Engineer: The target is a Myb/SANT-like DNA-binding domain-containing protein from Rhizophagus irregularis: MAALVPFVPPPPPPFQWTINAARQLIAERRNLHQQFERIANRHHVNAWTIIANRVFAATGFAATSRQCSTKWNTLKRGYENLSRIINNNDDDILIISPNSFNRACFANMNDEFWLQTGNYY

The starting binder is a nanobody: QVQLVESGGGLVQAGGSLRLSCTASGYNGSFYAMAWYRQAPGKERELVAAILVNGVTGYADSVKGRFTISRDNTKNTVSLQMDSLKPEDTAVYYCNAIIADDETDSNEEFWGQGTQVTVSS

A model of the two together, with the target as the first chain:
């Protein structure tokens, strides 16, 4: 008979974004894009706080405003890298990178909304 | 040392109510997020409800409208009011608290020992 062992929670994992939370982050950044164009850079933390709150409310993922803005920059770089591979007709493009995170978010970003200016509003 | 202590679990008939409470000790600040997770036998631990330090809440779809999370930042206490309980809500419920660390993308995460909730038909 095994001895009774108290439950010891595992050590906390490193902070890691889920695909669901990242997709929500992209959606919320899209929703606020016009605010990012209208406000001074020193006030972008306020917009990122709104995004962090909305991601949390939608998914339960507890990221701070800085963690959200940092992840957004990473997502943009992942999109740029995958877009470059697709657009360059590389002979190896038929063997697209197995990075499933970047592939899972690619369609959410292919309108390239962050490159659009206030000329659309 | 940060310690989370849950209370309020027990046996209740379907349609009934329970209120879970969790109090943190060993931390003088406010946690960035507090949450309730649950784990039924043979299933993965799942988020039930979460609340940020600023009061923003998020809920799993399966409990929306039936469960209400609240927190008291001065006492570092989080509560879960569970109404209209169903046998499917039977699980061990775990308190979770997070101290966010912007500089390292690493959050400190703390877990309670769990409290059993059993809903009989």
């Amino acid at each position: 008979m095994a001895a009774l062992v108290p439950f010891v929670p595992p050590p906390p994992p490193p902070f890691q974004w889920t695909i669901n939370a990242a997709r929500q982050l992209i959606a919320e950044r899209r929703n606020l894009h016009q605010q990012f164009e209208r406000i001074a850079n020193r006030h972008h933390v306020n917009a990122w706080t709104i995004i962090a709150n909305r991601v949390f409310a939608a998914t339960g993922f507890a990221a701070t405003s800085r963690q959200c803005s940092t992840k957004w920059n990473t997502l943009k770089r992942g999109y740029e890298n995958l877009s470059r591979i697709i657009n360059n007709n590389d002979d190896d493009i038929l063997i697209i990178s197995p990075n499933s995170f970047n592939r899972a978010c690619f369609a959410n970003m292919n309108d390239e909304f962050w490159l659009q200016t206030g000329n659309y509003y | 040392q940060v310690q989370l202590v849950e209370s309020g679990g027990g046996l209740v008939q379907a349609g009934g109510s329970l209120r879970l409470s969790c109090t943190a000790s060993g931390y003088n600040g406010s946690f960035y997020a507090m949450a309730w997770y649950r784990q039924a036998p043979g299933k993965e631990r799942e988020l039930v409800a979460a609340i940020l330090v600023n009061g923003v809440t998020g809920y799993a779809d399966s409990v929306k409208g039936r469960f209400t999370i609240s927190r008291d930042n001065t006492k570092n206490t989080v509560s879960l009011q569970m109404d209209s309980l169903k046998p499917e809500d039977t699980a061990v419920y775990y308190c979770n608290a997070i101290i966010a660390d912007d500089e390292t993308d690493s959050n400190e995460e703390f877990w309670g020992q769990g409290t059993q909730v059993t809903v009989s038909s």

Where do they meet?

Analyst: On a surface of helices and loops. With each chain numbered sequentially, not by an antibody scheme, the binder's Ala33, Ala50 and Leu52 rest against target Phe56, and its Val56 against target Asn53. Binder Tyr32 covers the target loop from Ala62 to Thr64. In CDR3, Asp102 meets target Thr64 and Arg66, while Asn107 meets target Phe15 and Gln67. All structures and changes in binding here are predicted, not measured.

Engineer: The first trial swaps binder Ala50 to Glu and Asn54 to His, both in CDR2. What happens?

Analyst: Predicted affinity decreases, and the variant has no reliable placement. Ala50 lies against target Phe56, whereas Asn54 only grazes target Asn53. A larger, charged side chain may suit that aromatic ring poorly, but either swap could be responsible. The starting sequence remains the working design.

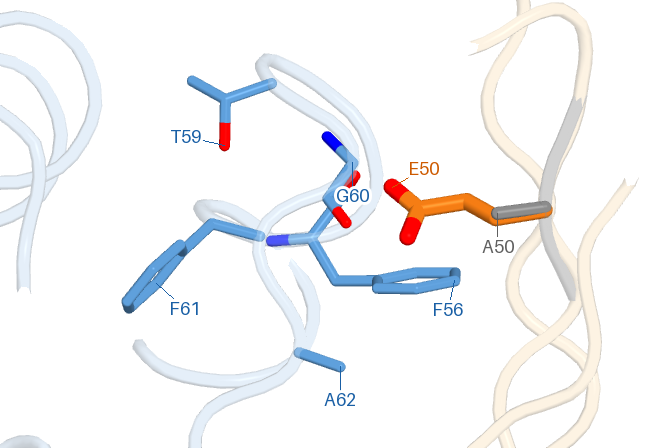
Ala50 to Glu, overlaid on the earlier pose near target Phe56 and Ala62, with the old side chain gray, the new one orange and target residues blue. Here and below, any dashes link polar atoms that lie close in one sampled model; the text follows the consensus of the predictions, so the two can differ.

Engineer: What about Asn107 to Gln, in CDR3?

Analyst: The predicted effect is strongly positive, and this becomes the working design. Gln keeps the packing against target Phe15 and the hydrogen bond to Gln67, and adds one to the backbone of Ala62. The pose shifts, and binder Ser106 now bonds to Gln67 through its backbone. The extra methylene probably gives the amide the reach it needs.

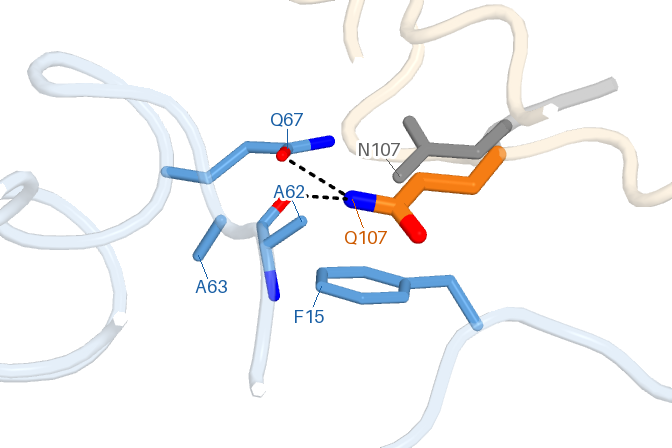
Asn107 to Gln, with target Phe15, Ala62 and Gln67.

Engineer: And Leu52 to Tyr, in CDR2?

Analyst: That is predicted to weaken binding greatly, so Leu stays. It packs against target Phe56, and with Tyr no dependable complex emerges. Aromatic rings can pair well, but this one may be too large and rigid for the space.

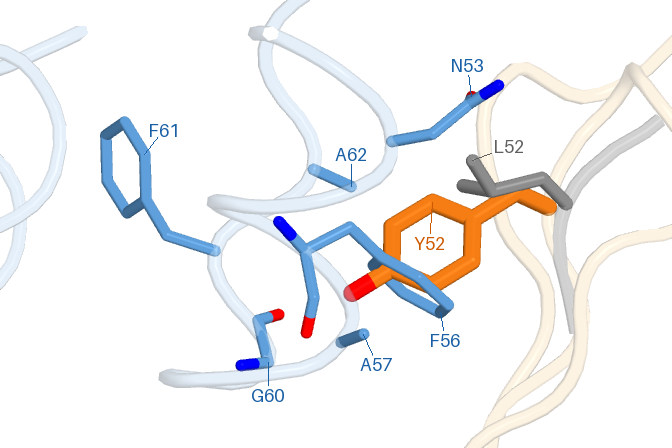
Leu52 to Tyr, overlaid on the earlier pose near target Asn53 and Phe56.

Engineer: How does its neighbor fare, with Ile51 to Arg?

Analyst: The swap is computed to be unfavorable and is dropped. Both side chains only brush target Phe56, so contacts do not explain it. This position usually points into a nanobody's core, where a charge could be disruptive.

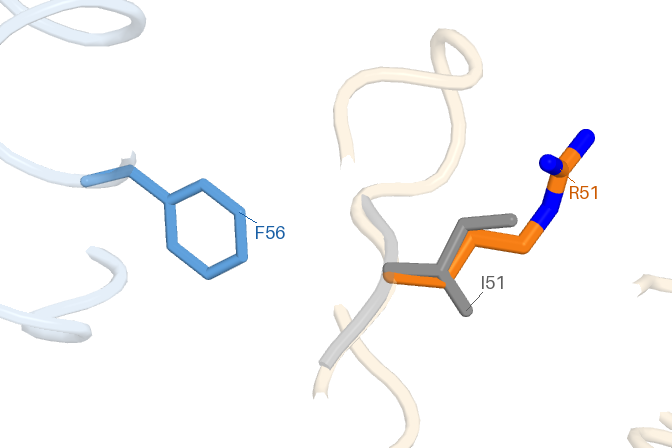
Ile51 to Arg, with target Phe56.

Engineer: What comes of Asp102 to Lys with Ser106 to Asn, both in CDR3?

Analyst: Predicted affinity decreases sharply, and the pose becomes uncertain. In the working design, Asp102 hydrogen-bonds to target Thr64 and lies against Arg66, while the Ser106 backbone bonds to Gln67. Lys could be repelled by that arginine, though Asn's share is unknown. Neither is kept.

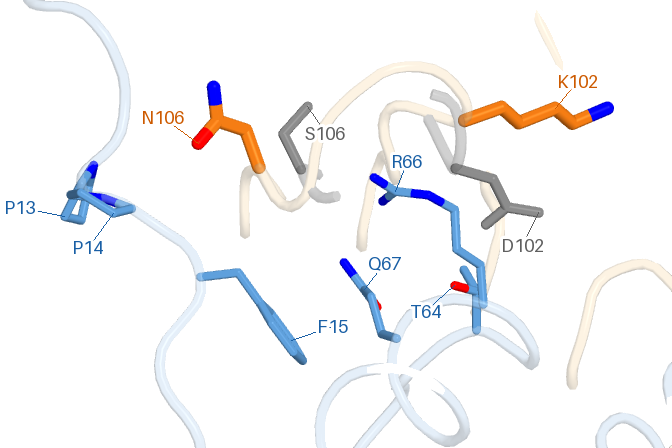
Asp102 to Lys and Ser106 to Asn, with target Thr64, Arg66 and Gln67.

Engineer: Suppose the swap is Asp105 to Val, in the same loop.

Analyst: The predicted effect is strongly negative, so Asp stays. It only skims target Phe15, Gln67 and Thr70, whereas Val packs against the latter two, and binder Gln107 gains packing on Gln67. More contact is no guarantee of improvement: a branched, hydrophobic side chain may strain the loop or crowd polar groups.

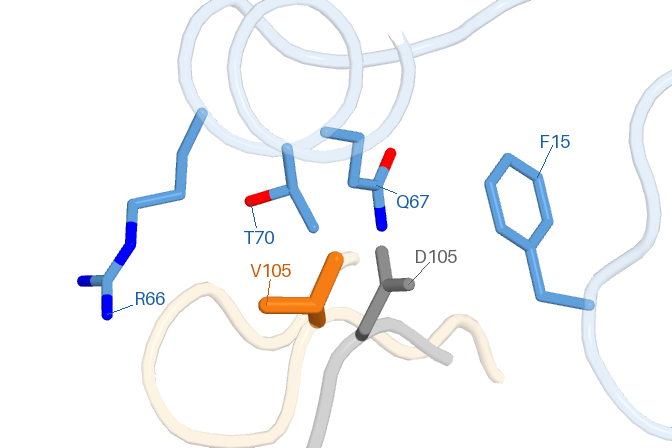
Asp105 to Val, with target Phe15, Gln67 and Thr70.

Engineer: How about Asn28 to Thr in CDR1, with Glu103 to Arg in CDR3?

Analyst: The pair is predicted to weaken binding and is set aside. Position 28 has no consistent contact either way, nor does Glu103, but Arg103 grazes target Arg66. Binder Asp102 loses its packing on Arg66, while binder Leu47 gains contact with target Gly60. Charge repulsion is plausible, though not isolated.

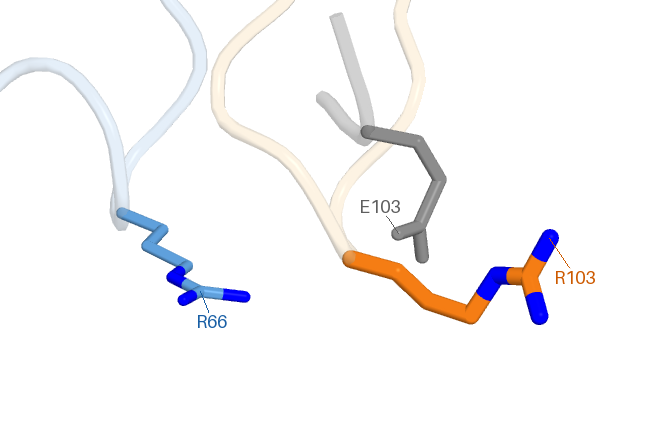
Glu103 to Arg, with target Arg66.

Engineer: And Asp102 to Gln together with Glu103 to Gly?

Analyst: That is computed to be unfavorable, leaving the working design as it is. Gln102 loses the hydrogen bond to target Thr64 and hardly reaches Arg66. The Gly103 backbone bonds to Arg66, but binder Ser106 loses its bond to Gln67. Removing both acids near an arginine may cost more than the new bond returns.

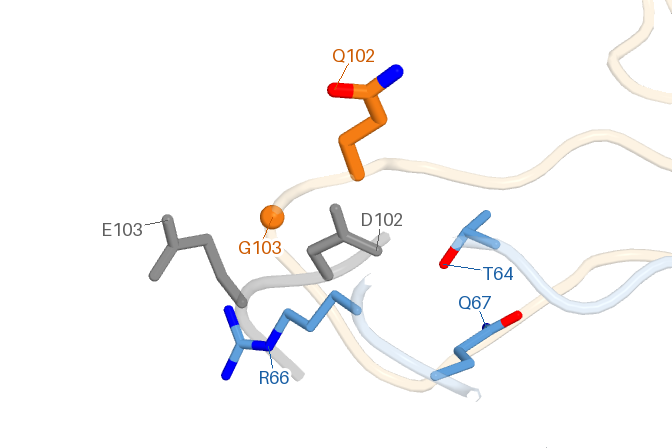
Asp102 to Gln and Glu103 to Gly, with target Thr64, Arg66 and Gln67.

Engineer: What do Ser30 to Pro in CDR1 and Gly58 to Ser in CDR2 do?

Analyst: Predicted affinity increases, and both enter the working design. Position 30 has no lasting target contact before or after. Gly58 only brushes target Phe56, but Ser58 packs against Phe56 and Ala57 and hydrogen-bonds to their backbones and that of Gly60. A small hydroxyl suits the exposed backbone at a helix end, although this trial cannot divide the credit.

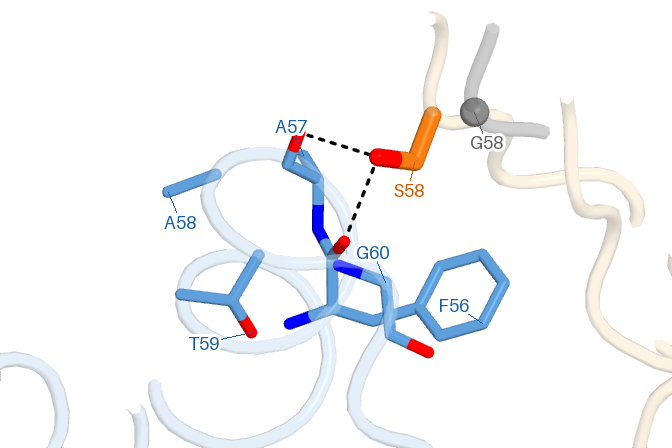
Gly58 to Ser, with target Phe56, Ala57 and Gly60.

Engineer: Next door in CDR2, what about Thr57 to Ser?

Analyst: The predicted effect is neutral, and Thr stays. Either residue makes only glancing contact with target Phe56 and Ala57, so the methyl group seems to matter little. Binder Asp102 loses some packing on target Thr64 without evident cost.

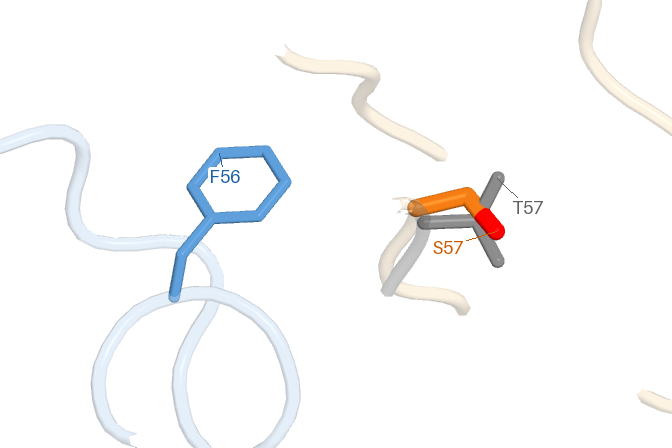
Thr57 to Ser, with target Phe56.

Engineer: Back in CDR3, what happens with Gln107 to Ile?

Analyst: It is computed to be highly unfavorable, with no trustworthy pose, and Gln is retained. Ile might suit target Phe15, but its side chain cannot replace the hydrogen bonds to Ala62 and Gln67. Hydrophobic packing alone seems insufficient here.

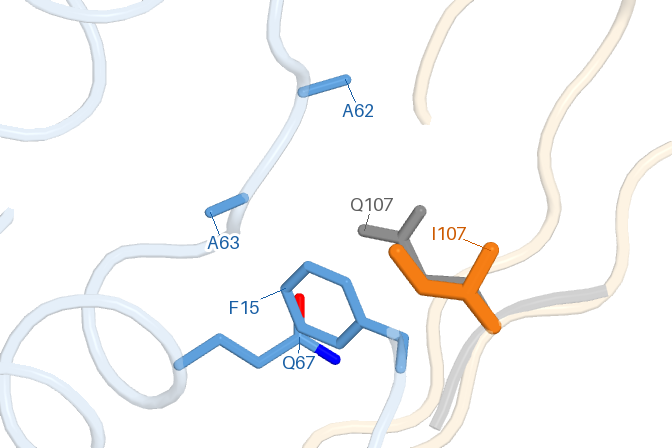
Gln107 to Ile, overlaid on the earlier pose near target Phe15, Ala62 and Gln67.

Engineer: And Asp101 to Tyr with Ser106 to Met, also in CDR3?

Analyst: Predicted affinity is essentially unchanged, so neither is adopted. Tyr101, like Asp, scarcely meets target Gln67. Met106 adds packing against target Pro12 and keeps the backbone bond to Gln67, which shows how a main-chain contact can survive a very different side chain.

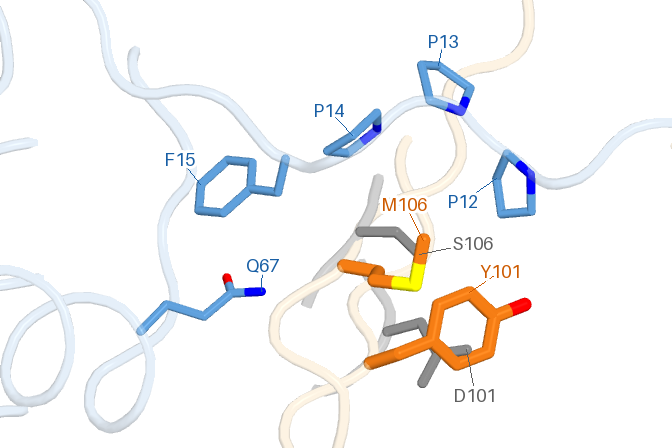
Asp101 to Tyr and Ser106 to Met, with target Pro12 and Gln67.

Engineer: How does Ala50 to Gln in CDR2 fare with Glu103 to Asp in CDR3?

Analyst: The predicted effect is markedly negative, and the complex is no longer placed reliably. Ala50 sits against target Phe56, while Glu103 just grazes Arg66. Both variants that enlarge position 50 lose the pose, which suggests crowding, but each carries a second swap. This pair is dropped too.

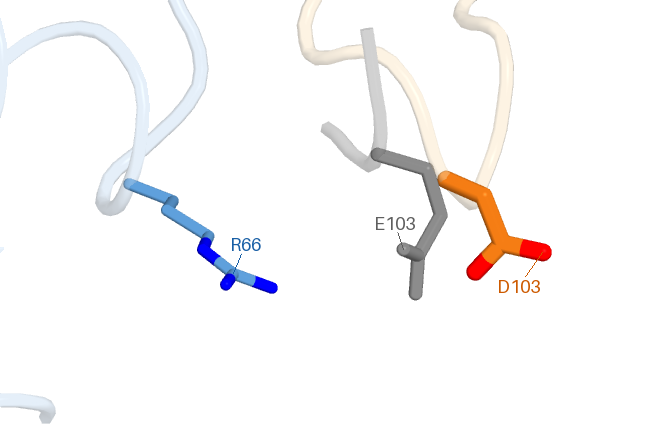
Glu103 to Asp, overlaid on the earlier pose near target Arg66.

Engineer: What about Thr104 to Arg, in CDR3?

Analyst: It is computed to make little difference, and Thr stays. Neither residue holds a contact with the target, so the added charge probably sits in solvent.

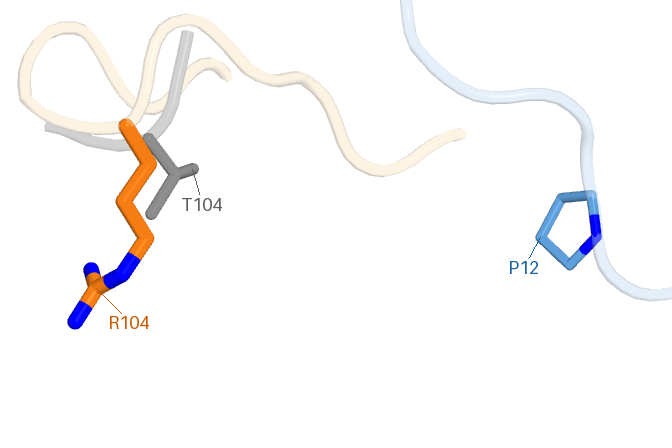
Thr104 to Arg, with target Pro12.

Engineer: What if Ser58 goes back to Gly, with Pro30 left in place?

Analyst: Predicted affinity decreases greatly, so Ser stays. Gly gives up the hydrogen bonds to the target backbone and only brushes Phe56, and binder Asp102 loses its packing on target Thr64. This isolates Ser58 as important, whereas Pro30 has no demonstrated benefit of its own.

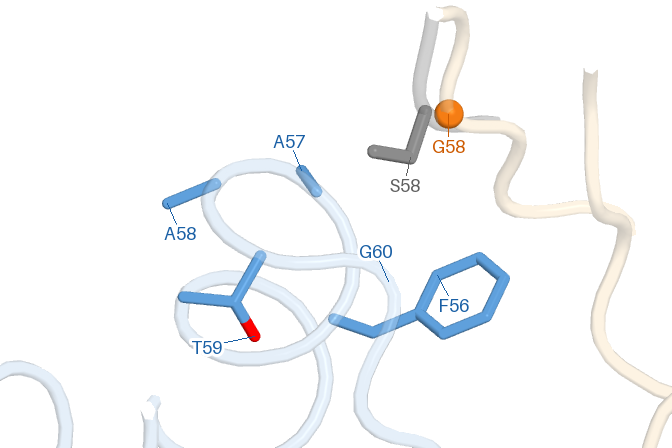
Ser58 to Gly, with target Phe56, Ala57 and Gly60.

Engineer: And Ser58 to Val together with Gln107 to Asn?

Analyst: That is predicted to weaken binding severely, and both are discarded. Val still packs against target Phe56 and Ala57 but lacks Ser's hydrogen bonds. Asn107 keeps Gln's partners, even Ala62, yet binder Ser106 loses its bond to target Gln67. Either swap could contribute, and Gln's earlier advantage may involve loop positioning as well as reach.

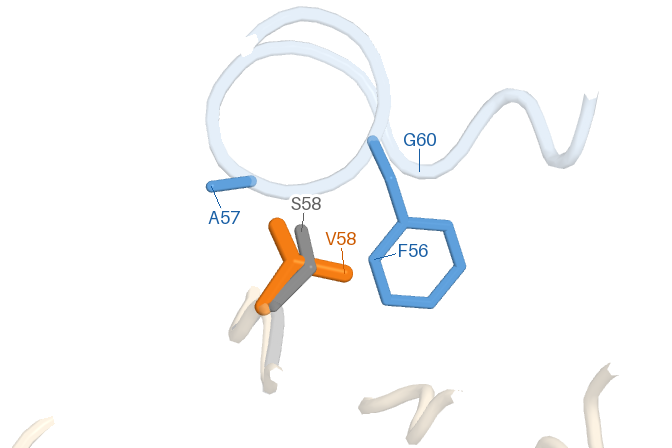
Ser58 to Val, with the old binder overlaid on the new pose near target Phe56, Ala57 and Gly60.

Engineer: What does Asp105 to Gly do in CDR3?

Analyst: Predicted affinity holds about level, and Asp is kept. In the current working design, its backbone bonds to that of target Phe15. The Gly backbone bonds to target Gln67 instead, while binder Ser106 loses that bond. The acid seems dispensable, so Val's penalty more likely reflects its shape or hydrophobicity.

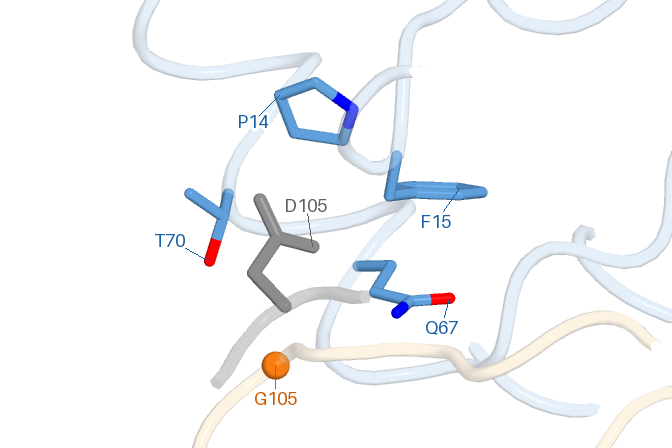
Asp105 to Gly, with target Phe15 and Gln67.

Engineer: How about Tyr32 to Ser in CDR1, with Asn54 to Val in CDR2?

Analyst: The pair is computed to be very unfavorable, gives no convincing pose and is dropped. Tyr32 covers target Ala62, Ala63 and Thr64 and bonds to the Ala63 backbone, while Asn54 now bonds to target Asn53. Ser is probably too small for that coverage, and Val has no side-chain hydrogen bonding, so either loss could matter.

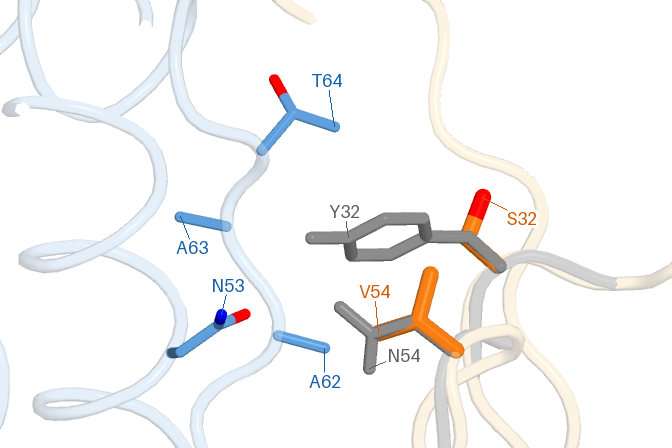
Tyr32 to Ser and Asn54 to Val, overlaid on the earlier pose near target Asn53, Ala62, Ala63 and Thr64.

Engineer: Which design comes out best overall?

Analyst: The one carrying Ser30 to Pro, Gly58 to Ser and Asn107 to Gln. It is predicted to bind far better than the start, with moderate confidence in its interface. Its sequence is: QVQLVESGGGLVQAGGSLRLSCTASGYNGPFYAMAWYRQAPGKERELVAAILVNGVTSYADSVKGRFTISRDNTKNTVSLQMDSLKPEDTAVYYCNAIIADDETDSQEEFWGQGTQVTVSS

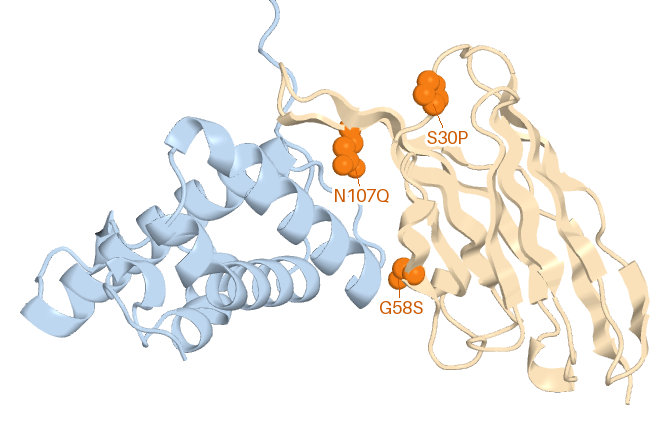
The whole final complex, with the target pale blue, the binder pale orange and side chains that differ from the start as orange spheres.

Engineer: So what does this target want from a binder?

Analyst: The predictions most clearly favor well-placed polar groups at two binder positions: a small hydroxyl at 58 for the target backbone at Phe56, Ala57 and Gly60, and Gln at 107 to lie against target Phe15 while bonding to Ala62 and Gln67. Around target Phe56, they favor modest nonpolar side chains, as in binder Leu52 and, less certainly, Ala50.

Paired swaps tentatively support binder Tyr32 over the target's Ala62 to Thr64 loop, an amide at 54 facing target Asn53, and an acid at 102 beside target Thr64 and Arg66. Binder positions 105 and 106 contribute through their backbones, and 57, 101, 104 and 106 tolerate some change.

The predictions argue against Tyr at 52, Arg at 51, Val at 105, and losing the side-chain hydrogen bonds at 58 or 107. More tentatively, they also disfavor bulk at 50 and positive charge near target Arg66.